# Side-chain edits to a helical minibinder against a spider DUF1758 protein

A helical surface rich in charged and polar groups gives a binder little hydrophobic area to bury, and each salt bridge or hydrogen bond must compete with water. Such a site, with basic and acidic side chains interspersed with a few small residues, was addressed here on a DUF1758 domain-containing protein from Trichonephila clavata. Nothing was measured: all structures and effects on binding came from structure prediction.

Target sequence: MNAVKQRRTAIRGAFTKSANNLEDLLSSELSDVKFDEIEVTLEQLSVKFKQLKECDDQVHDLLQQEKCSQDIYEKEYLSYEKYEDRFIALKTKVNRITKPLSNEDGSSKNTQFTESVPHLKLPEIELRKFDGNPKE

Starting minibinder, 77 residues: SNYKARLDRKQDEVMALYTAPLSNADKIRRLRRIIRDLRDIIDEIRASGDTSDYARRMLTDADDSILDAESLIDVLQ

This is the structural model for those sequences.
């Protein structure tokens, strides 16, 4: 438990710093030079978010083993949800700037993001968690 | 409206405490002060009545720094 939370805490701080930087870039006047910097910063943020999701999955598994109260589960879920919401908002802003609709690739379909979080079904999450089902 | 500089400084203070050569009790005490300062900034922004995108972003930044600080307190206890 504590080792996973320590790693998560460090990644949360790095995520927040990178997210703040990306917001700064998006709030300044856009130029060709800044498009590359924005895309690189989003990729770095995506890596950190994936690491956060892995840590939060491990924390949820451990909380289940300890049979923690519902209030503890809710607190952990709401914290994760804030990081996920911020990532999705930034990714959406970048996509609007860098991908005006030159393709009709509609990769996802839908389900947007909101439920990509494993809501209460920790154990089999990794089996099909993804989301994905987008096909066509 | 110098909120961004104040908030960036508070996030840097949180990040510095990850590796600071301080006891856990001293780190927790400093983190609790940082959280109070962040809540004071949130209250200033809300009391100003500013509903611009900048103000909403500053509230988000402050909330995330509070979450980061609370996460560190949890592992230090």
């Amino acid at each position: 438990m504590n080792a996973v939370k320590q790693r998560r805490t460090a990644i949360r701080g790095a995520f927040t710093k990178s997210a703040n930087n990306l917001e700064d870039l998006l709030s300044s006047e856009l130029s060709d030079v800044k498009f590359d910097e924005i895309e690189v910063t989003l990729e770095q943020l995506s890596v950190k978010f994936k690491q956060l999701k892995e840590c939060d999955d491990q924390v949820h598994d451990l909380l289940q083993q300890e049979k923690c109260s519902q209030d503890i589960y809710e607190k952990e879920y709401l914290s994760y949800e804030k990081y996920e919401d911020r990532f999705i908002a930034l990714k959406t802003k970048v996509n609007r700037i860098t991908k005006p609709l030159s393709n009709e690739d509609g990769s996802s379909k839908n389900t947007q993001f909101t439920e990509s979080v494993p809501h209460l079904k920790l154990p089999e999450i990794e089996l099909r968690k993804f989301d994905g089902n987008p096909k066509e | 409206s110098n909120y961004k500089a104040r908030l960036d400084r508070k996030q840097d203070e949180v990040m510095a405490l990850y590796t600071a050569p301080l006891s856990n009790a001293d780190k927790i005490r400093r983190l609790r002060r940082i959280i109070r300062d962040l809540r004071d900034i949130i209250d200033e922004i809300r009391a100003s009545g500013d509903t611009s995108d900048y103000a909403r972003r500053m509230l988000t930044d402050a909330d995330d720094s509070i979450l980061d600080a609370e996460s560190l307190i949890d592992v230090l206890q």

The binder met the target through its helices 1 and 3. Each round made one edit to the current lead, initially the starting design, and was judged against it.

## The surface around target N20 and D24

Round 1 made the edit D61->Y in helix 3, where the aspartate lay against target N20 and formed a salt bridge with target R86. The variant was a much poorer predicted binder. It had no reliable pose, so the ring's contacts were unknown. In this background the design may have been unable to spare the ion pair.

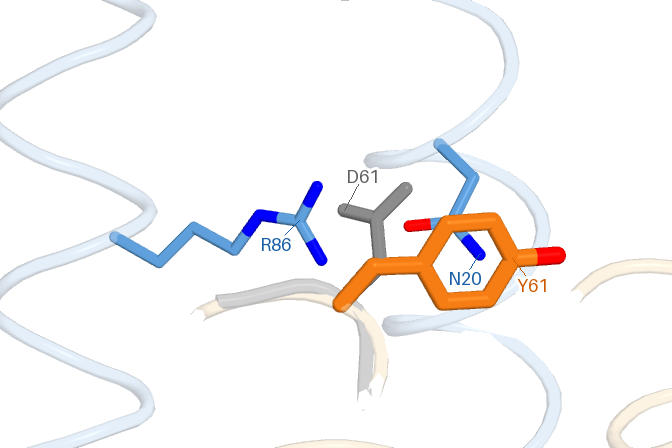
D61->Y overlaid on the earlier pose near target N20 and R86, with the old side chain gray, the new one orange and target residues blue. Dashes in these pictures mark polar contacts in a single prediction; the description keeps to bonds found in a majority of the models.

In round 2, R57->L replaced a helix 3 arginine that touched target E23, paired with D24 and hydrogen bonded to S27. This was predicted to weaken binding greatly, and no dependable complex emerged. Leucine can supply neither charge nor hydrogen bonds, probably making it a poor partner for this acidic patch.

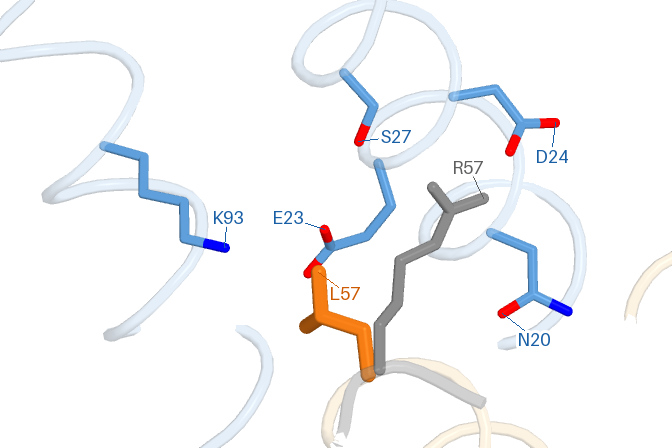
R57->L overlaid on the earlier pose, with target N20, E23, D24, S27 and K93.

Round 3 tested K4->R in helix 1, whose lysine rested on target D24 and formed a salt bridge with it. Predicted binding fell sharply, and the binder's placement became uncertain. Since the charge was preserved, the original contacts offered no clear explanation.

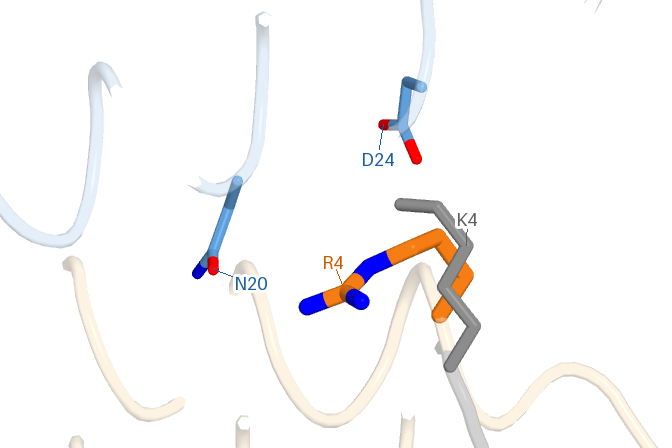
K4->R with target N20 and D24.

## The C-terminal end of helix 3

Binder S71, hydrogen bonded to target T9 and R12, was the subject of round 4. S71->E gave a far poorer predicted binder with no trustworthy pose. Glutamate might in principle pair with R12, but it was perhaps too long for a space that serine already spanned.

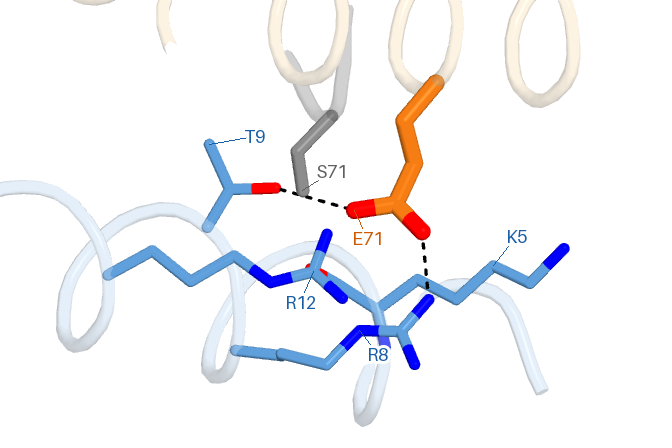
S71->E with target K5, R8, T9 and R12.

Round 5 introduced D74->S. The aspartate formed a salt bridge with target K5 while also lying near the like charge of target E76. The edit was predicted to weaken binding severely, leaving the docking unresolved. The attraction to K5 may have been worth more than any relief from repulsion.

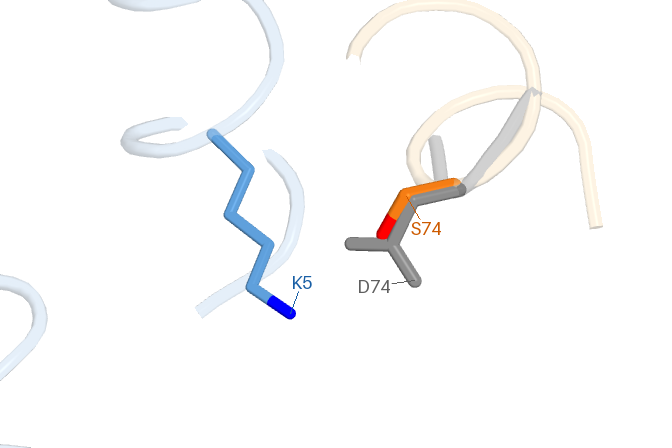
D74->S overlaid on the earlier pose, with target K5.

In round 6, L72->R altered a leucine that leaned on target T9. The result was a much poorer predicted binder, for which no credible complex was obtained. A long cation may have been unwelcome near a target helix already bearing K5, R8 and R12.

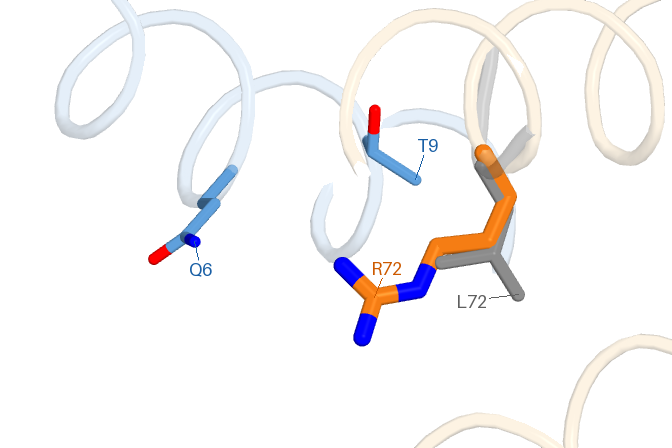
L72->R overlaid on the earlier pose, with target Q6 and T9.

Round 7 tried L72->H at the same leucine beside target T9. This was predicted to strengthen binding greatly, and the variant became the current lead. H72 still lay against T9, while binder Y18 gained a contact with target G13. A compact, polar and mostly neutral ring may suit a threonine neighbor better than leucine or arginine does, although these small contact changes did not account for so large a gain.

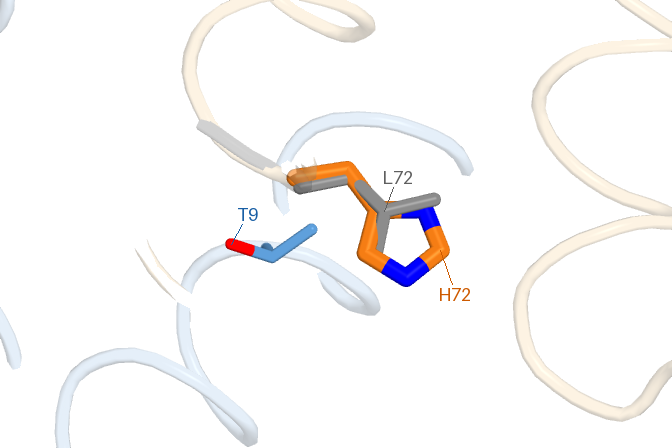
L72->H with target T9.

## Helix 1 and the neighboring tip of helix 3

Round 8 applied K4->R to the H72 lead, again replacing the lysine paired with target D24. The variant was a far poorer predicted binder and lacked a well-defined pose. The same result in both backgrounds suggested that the broad guanidinium group fitted here less well than lysine's small amine.

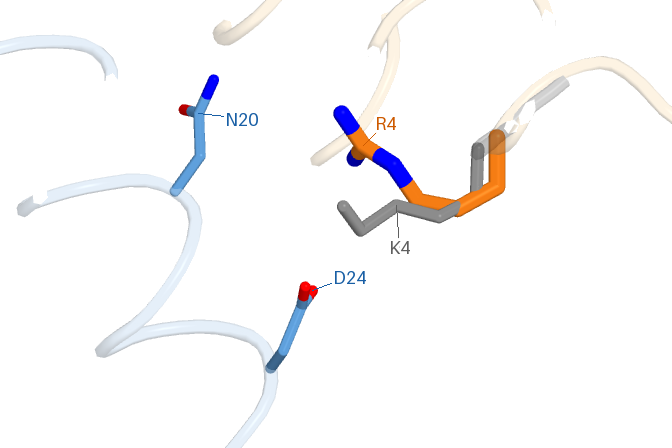
K4->R overlaid on the earlier pose, with target N20 and D24.

Round 9 made Y18->K. The tyrosine covered target T9, A10 and G13 and hydrogen bonded to the backbone of T9. A large weakening of binding was predicted, with no reliable placement of the binder. Small residues leave a helix surface exposed for a flat ring to lie on, a role that flexible, charged lysine would probably fill badly.

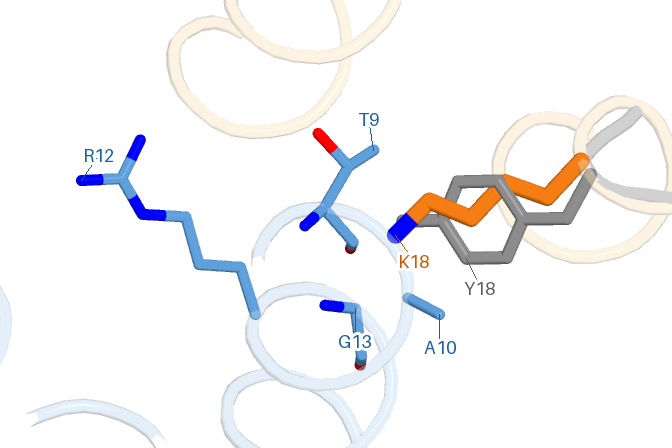
Y18->K overlaid on the earlier pose, with target T9, A10, R12 and G13.

In round 10, D12->S removed the carboxylate that paired with target K17. This produced a much poorer predicted binder. The binder adopted a different pose, in which S12 made no persistent contact with the target. The salt bridge therefore seemed to help hold helix 1 in register.

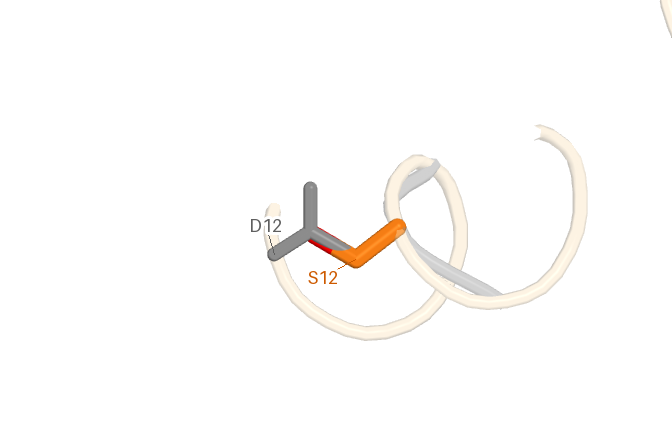
D12->S with the earlier binder overlaid on the variant's pose, and no target residue near enough to be drawn.

Binder M15 lay across target G13 and K17 when round 11 applied M15->Y. The edit was predicted to weaken binding substantially, and no convincing complex formed. Methionine can bend to follow a shallow surface, whereas a rigid ring at this point may have held the helices apart.

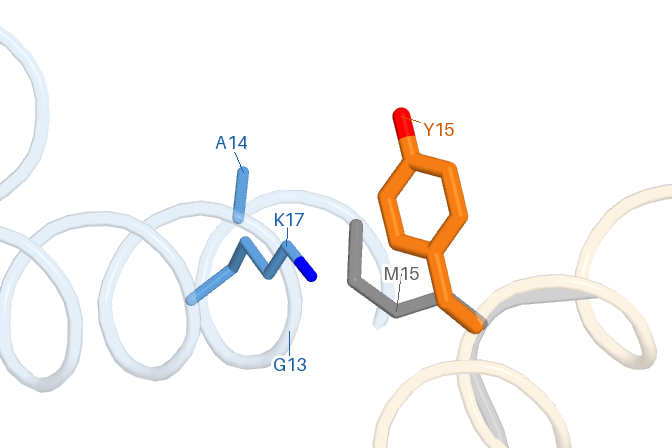
M15->Y overlaid on the earlier pose, with target G13, A14 and K17.

Round 12 examined V75->Y at the tip of helix 3, where valine nestled against target K5 and Q6. The variant was a far poorer predicted binder, of uncertain orientation. Crowding by the much larger side chain was a plausible cause.

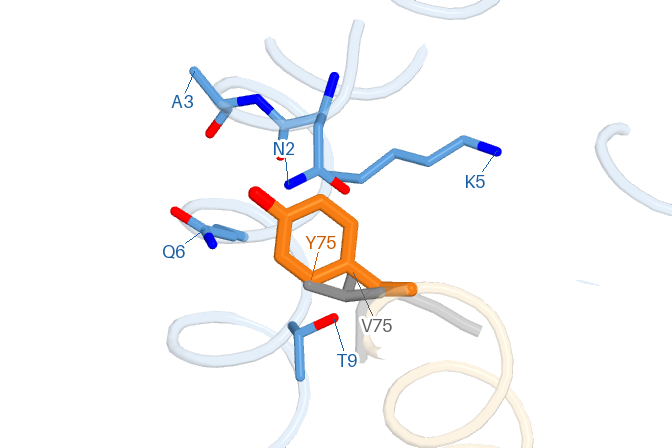
V75->Y overlaid on the earlier pose, with target N2, A3, K5, Q6 and T9.

Round 13 returned to the aspartate paired with target K17, using D12->P. Predicted binding weakened drastically, and the model settled on no dependable pose. Like serine, proline gave up the salt bridge. Lacking a backbone amide hydrogen, it may also have distorted helix 1.

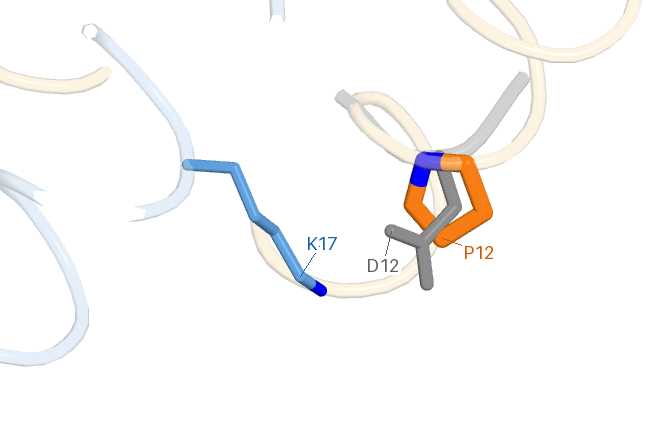
D12->P overlaid on the earlier pose, with target K17.

## The middle of helix 3

In round 14, D61->Y was made on the H72 lead, where the aspartate still touched target N20 and paired with R86. The variant was a better predicted binder and became the current lead. Y61 lay against target T16, K17 and N20. Binder D8 no longer sat close to the like-charged target D24, while binder M15 and Y18 lost their contacts with target K17 and G13, respectively.

The added packing and reduced repulsion may have outweighed the lost salt bridge. Only H72 distinguished this variant from that of round 1, so the effect of tyrosine depended on its background, perhaps requiring a binder that was already well seated.

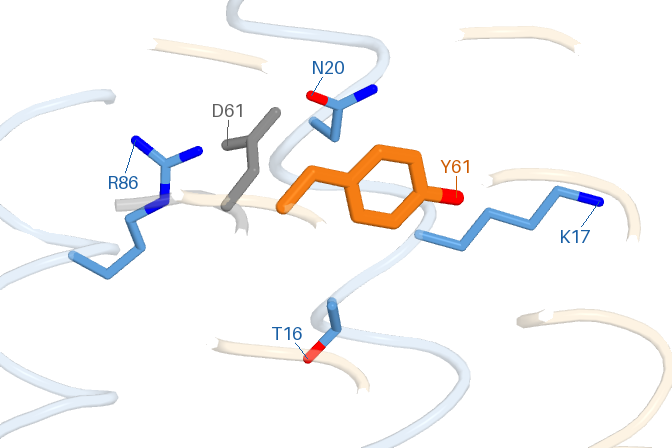
D61->Y with target T16, K17, N20 and R86.

Round 15 tested D68->Q on the H72/Y61 lead. The aspartate touched target R12 and hydrogen bonded to T16 and Y83. The edit was predicted to weaken binding considerably. The pose shifted, carrying Q68 to target T9 and A10. Binder Q11 lost its hydrogen bond to the backbone of target G13, and M15 left G13 and A14. Binder K4 reached target N20 and N21, but R57 came near the like-charged target R86. The short carboxylate had apparently fixed the register in a way that the longer, neutral amide could not.

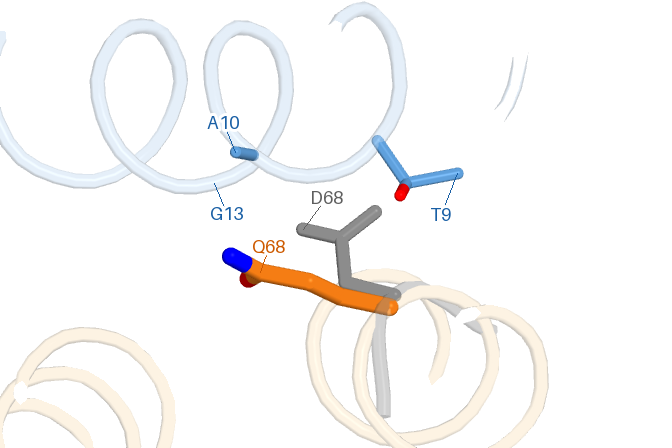
D68->Q with the earlier binder overlaid on the variant's pose, showing target T9, A10 and G13.

Round 16 introduced D64->S at an aspartate that now formed a salt bridge with target K82, having paired with R86 in the starting design. Binding was predicted to strengthen, and this variant took over as the current lead. S64 hydrogen bonded to target R86, and binder T60 came to rest against the same arginine. Binder M15 and Y18 regained target K17 and G13, while Y61 lost its contact with T16 and D68 its contact with R12. The smaller side chain may have let the helices settle more closely while still offering R86 a polar partner.

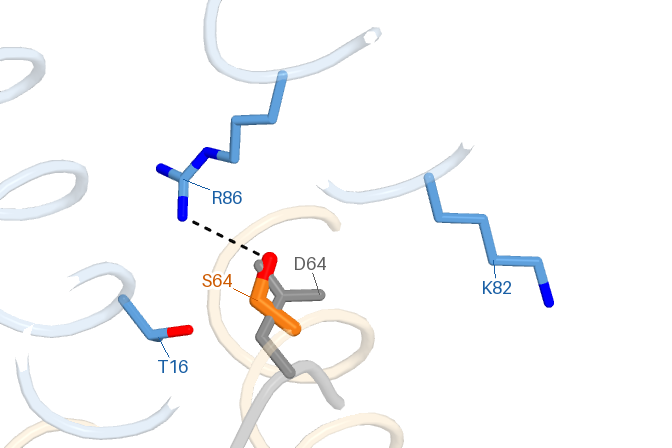
D64->S with target T16, K82 and R86.

Round 17 made Y61->K. In the current lead, the tyrosine lay along target N20, E23 and D24, hydrogen bonding to D24 and the backbone of N20. Predicted binding was essentially unchanged, and Y61 was retained. K61 touched N20 and formed a salt bridge with D24, but binder D8 again approached D24 and binder D74 lost a salt bridge with target K75. The new ion pair appeared roughly to offset these costs and the loss of the ring.

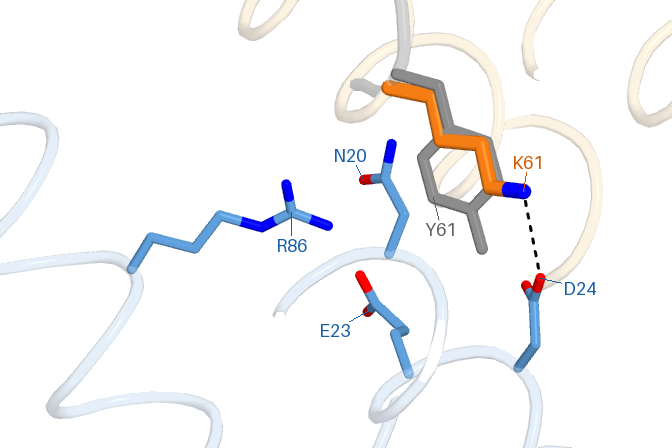
Y61->K with target N20, E23, D24 and R86.

## The interface as a whole

The best design carried L72->H, D61->Y and D64->S. It was a far better predicted binder than the starting design, and its interface was modelled with confidence.

Final sequence: SNYKARLDRKQDEVMALYTAPLSNADKIRRLRRIIRDLRDIIDEIRASGDTSDYARRMLTYADSSILDAESHIDVLQ

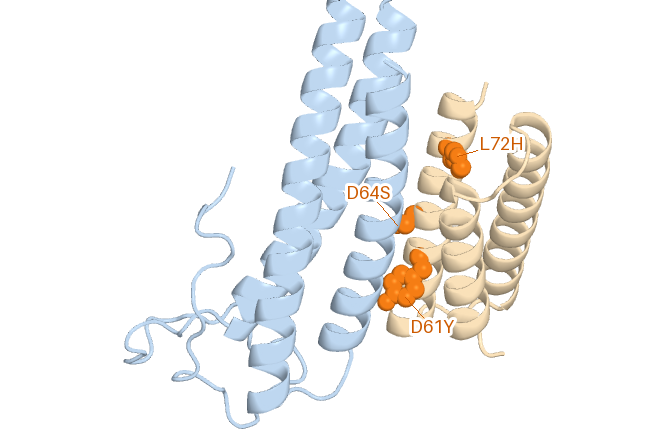
The final complex, with the target pale blue, the binder pale orange and side chains that differ from the start as orange spheres.

The predictions favored matching charges at specific points: binder K4 and R57 against target D24, binder D12 against target K17, and binder D74 against target K5 and K75. They also favored short hydrogen-bonding groups along helix 3, with S64 at target R86, D68 at T16 and Y83, and S71 at T9 and R12. Binder Q11 and L67 contributed contacts but were never varied.

Over the target's small residues, from T9 to A14, the preferred cover was the ring of binder Y18 and the flexible chain of M15, with H72 beside T9 and compact V75 against K5 and Q6. With H72 and S64 present, position 61 accepted tyrosine or lysine about equally, each reaching target N20 and D24.

The predictions disfavored neutralizing positions 12, 57, 68 or 74, enlarging the side chains at 15, 71 or 75, and placing arginine at 4 or 72, lysine at 18 or proline at 12. Most of these preferences rested on a single substitution, and position 61 showed that an edit's predicted effect could reverse after a change elsewhere in the binder.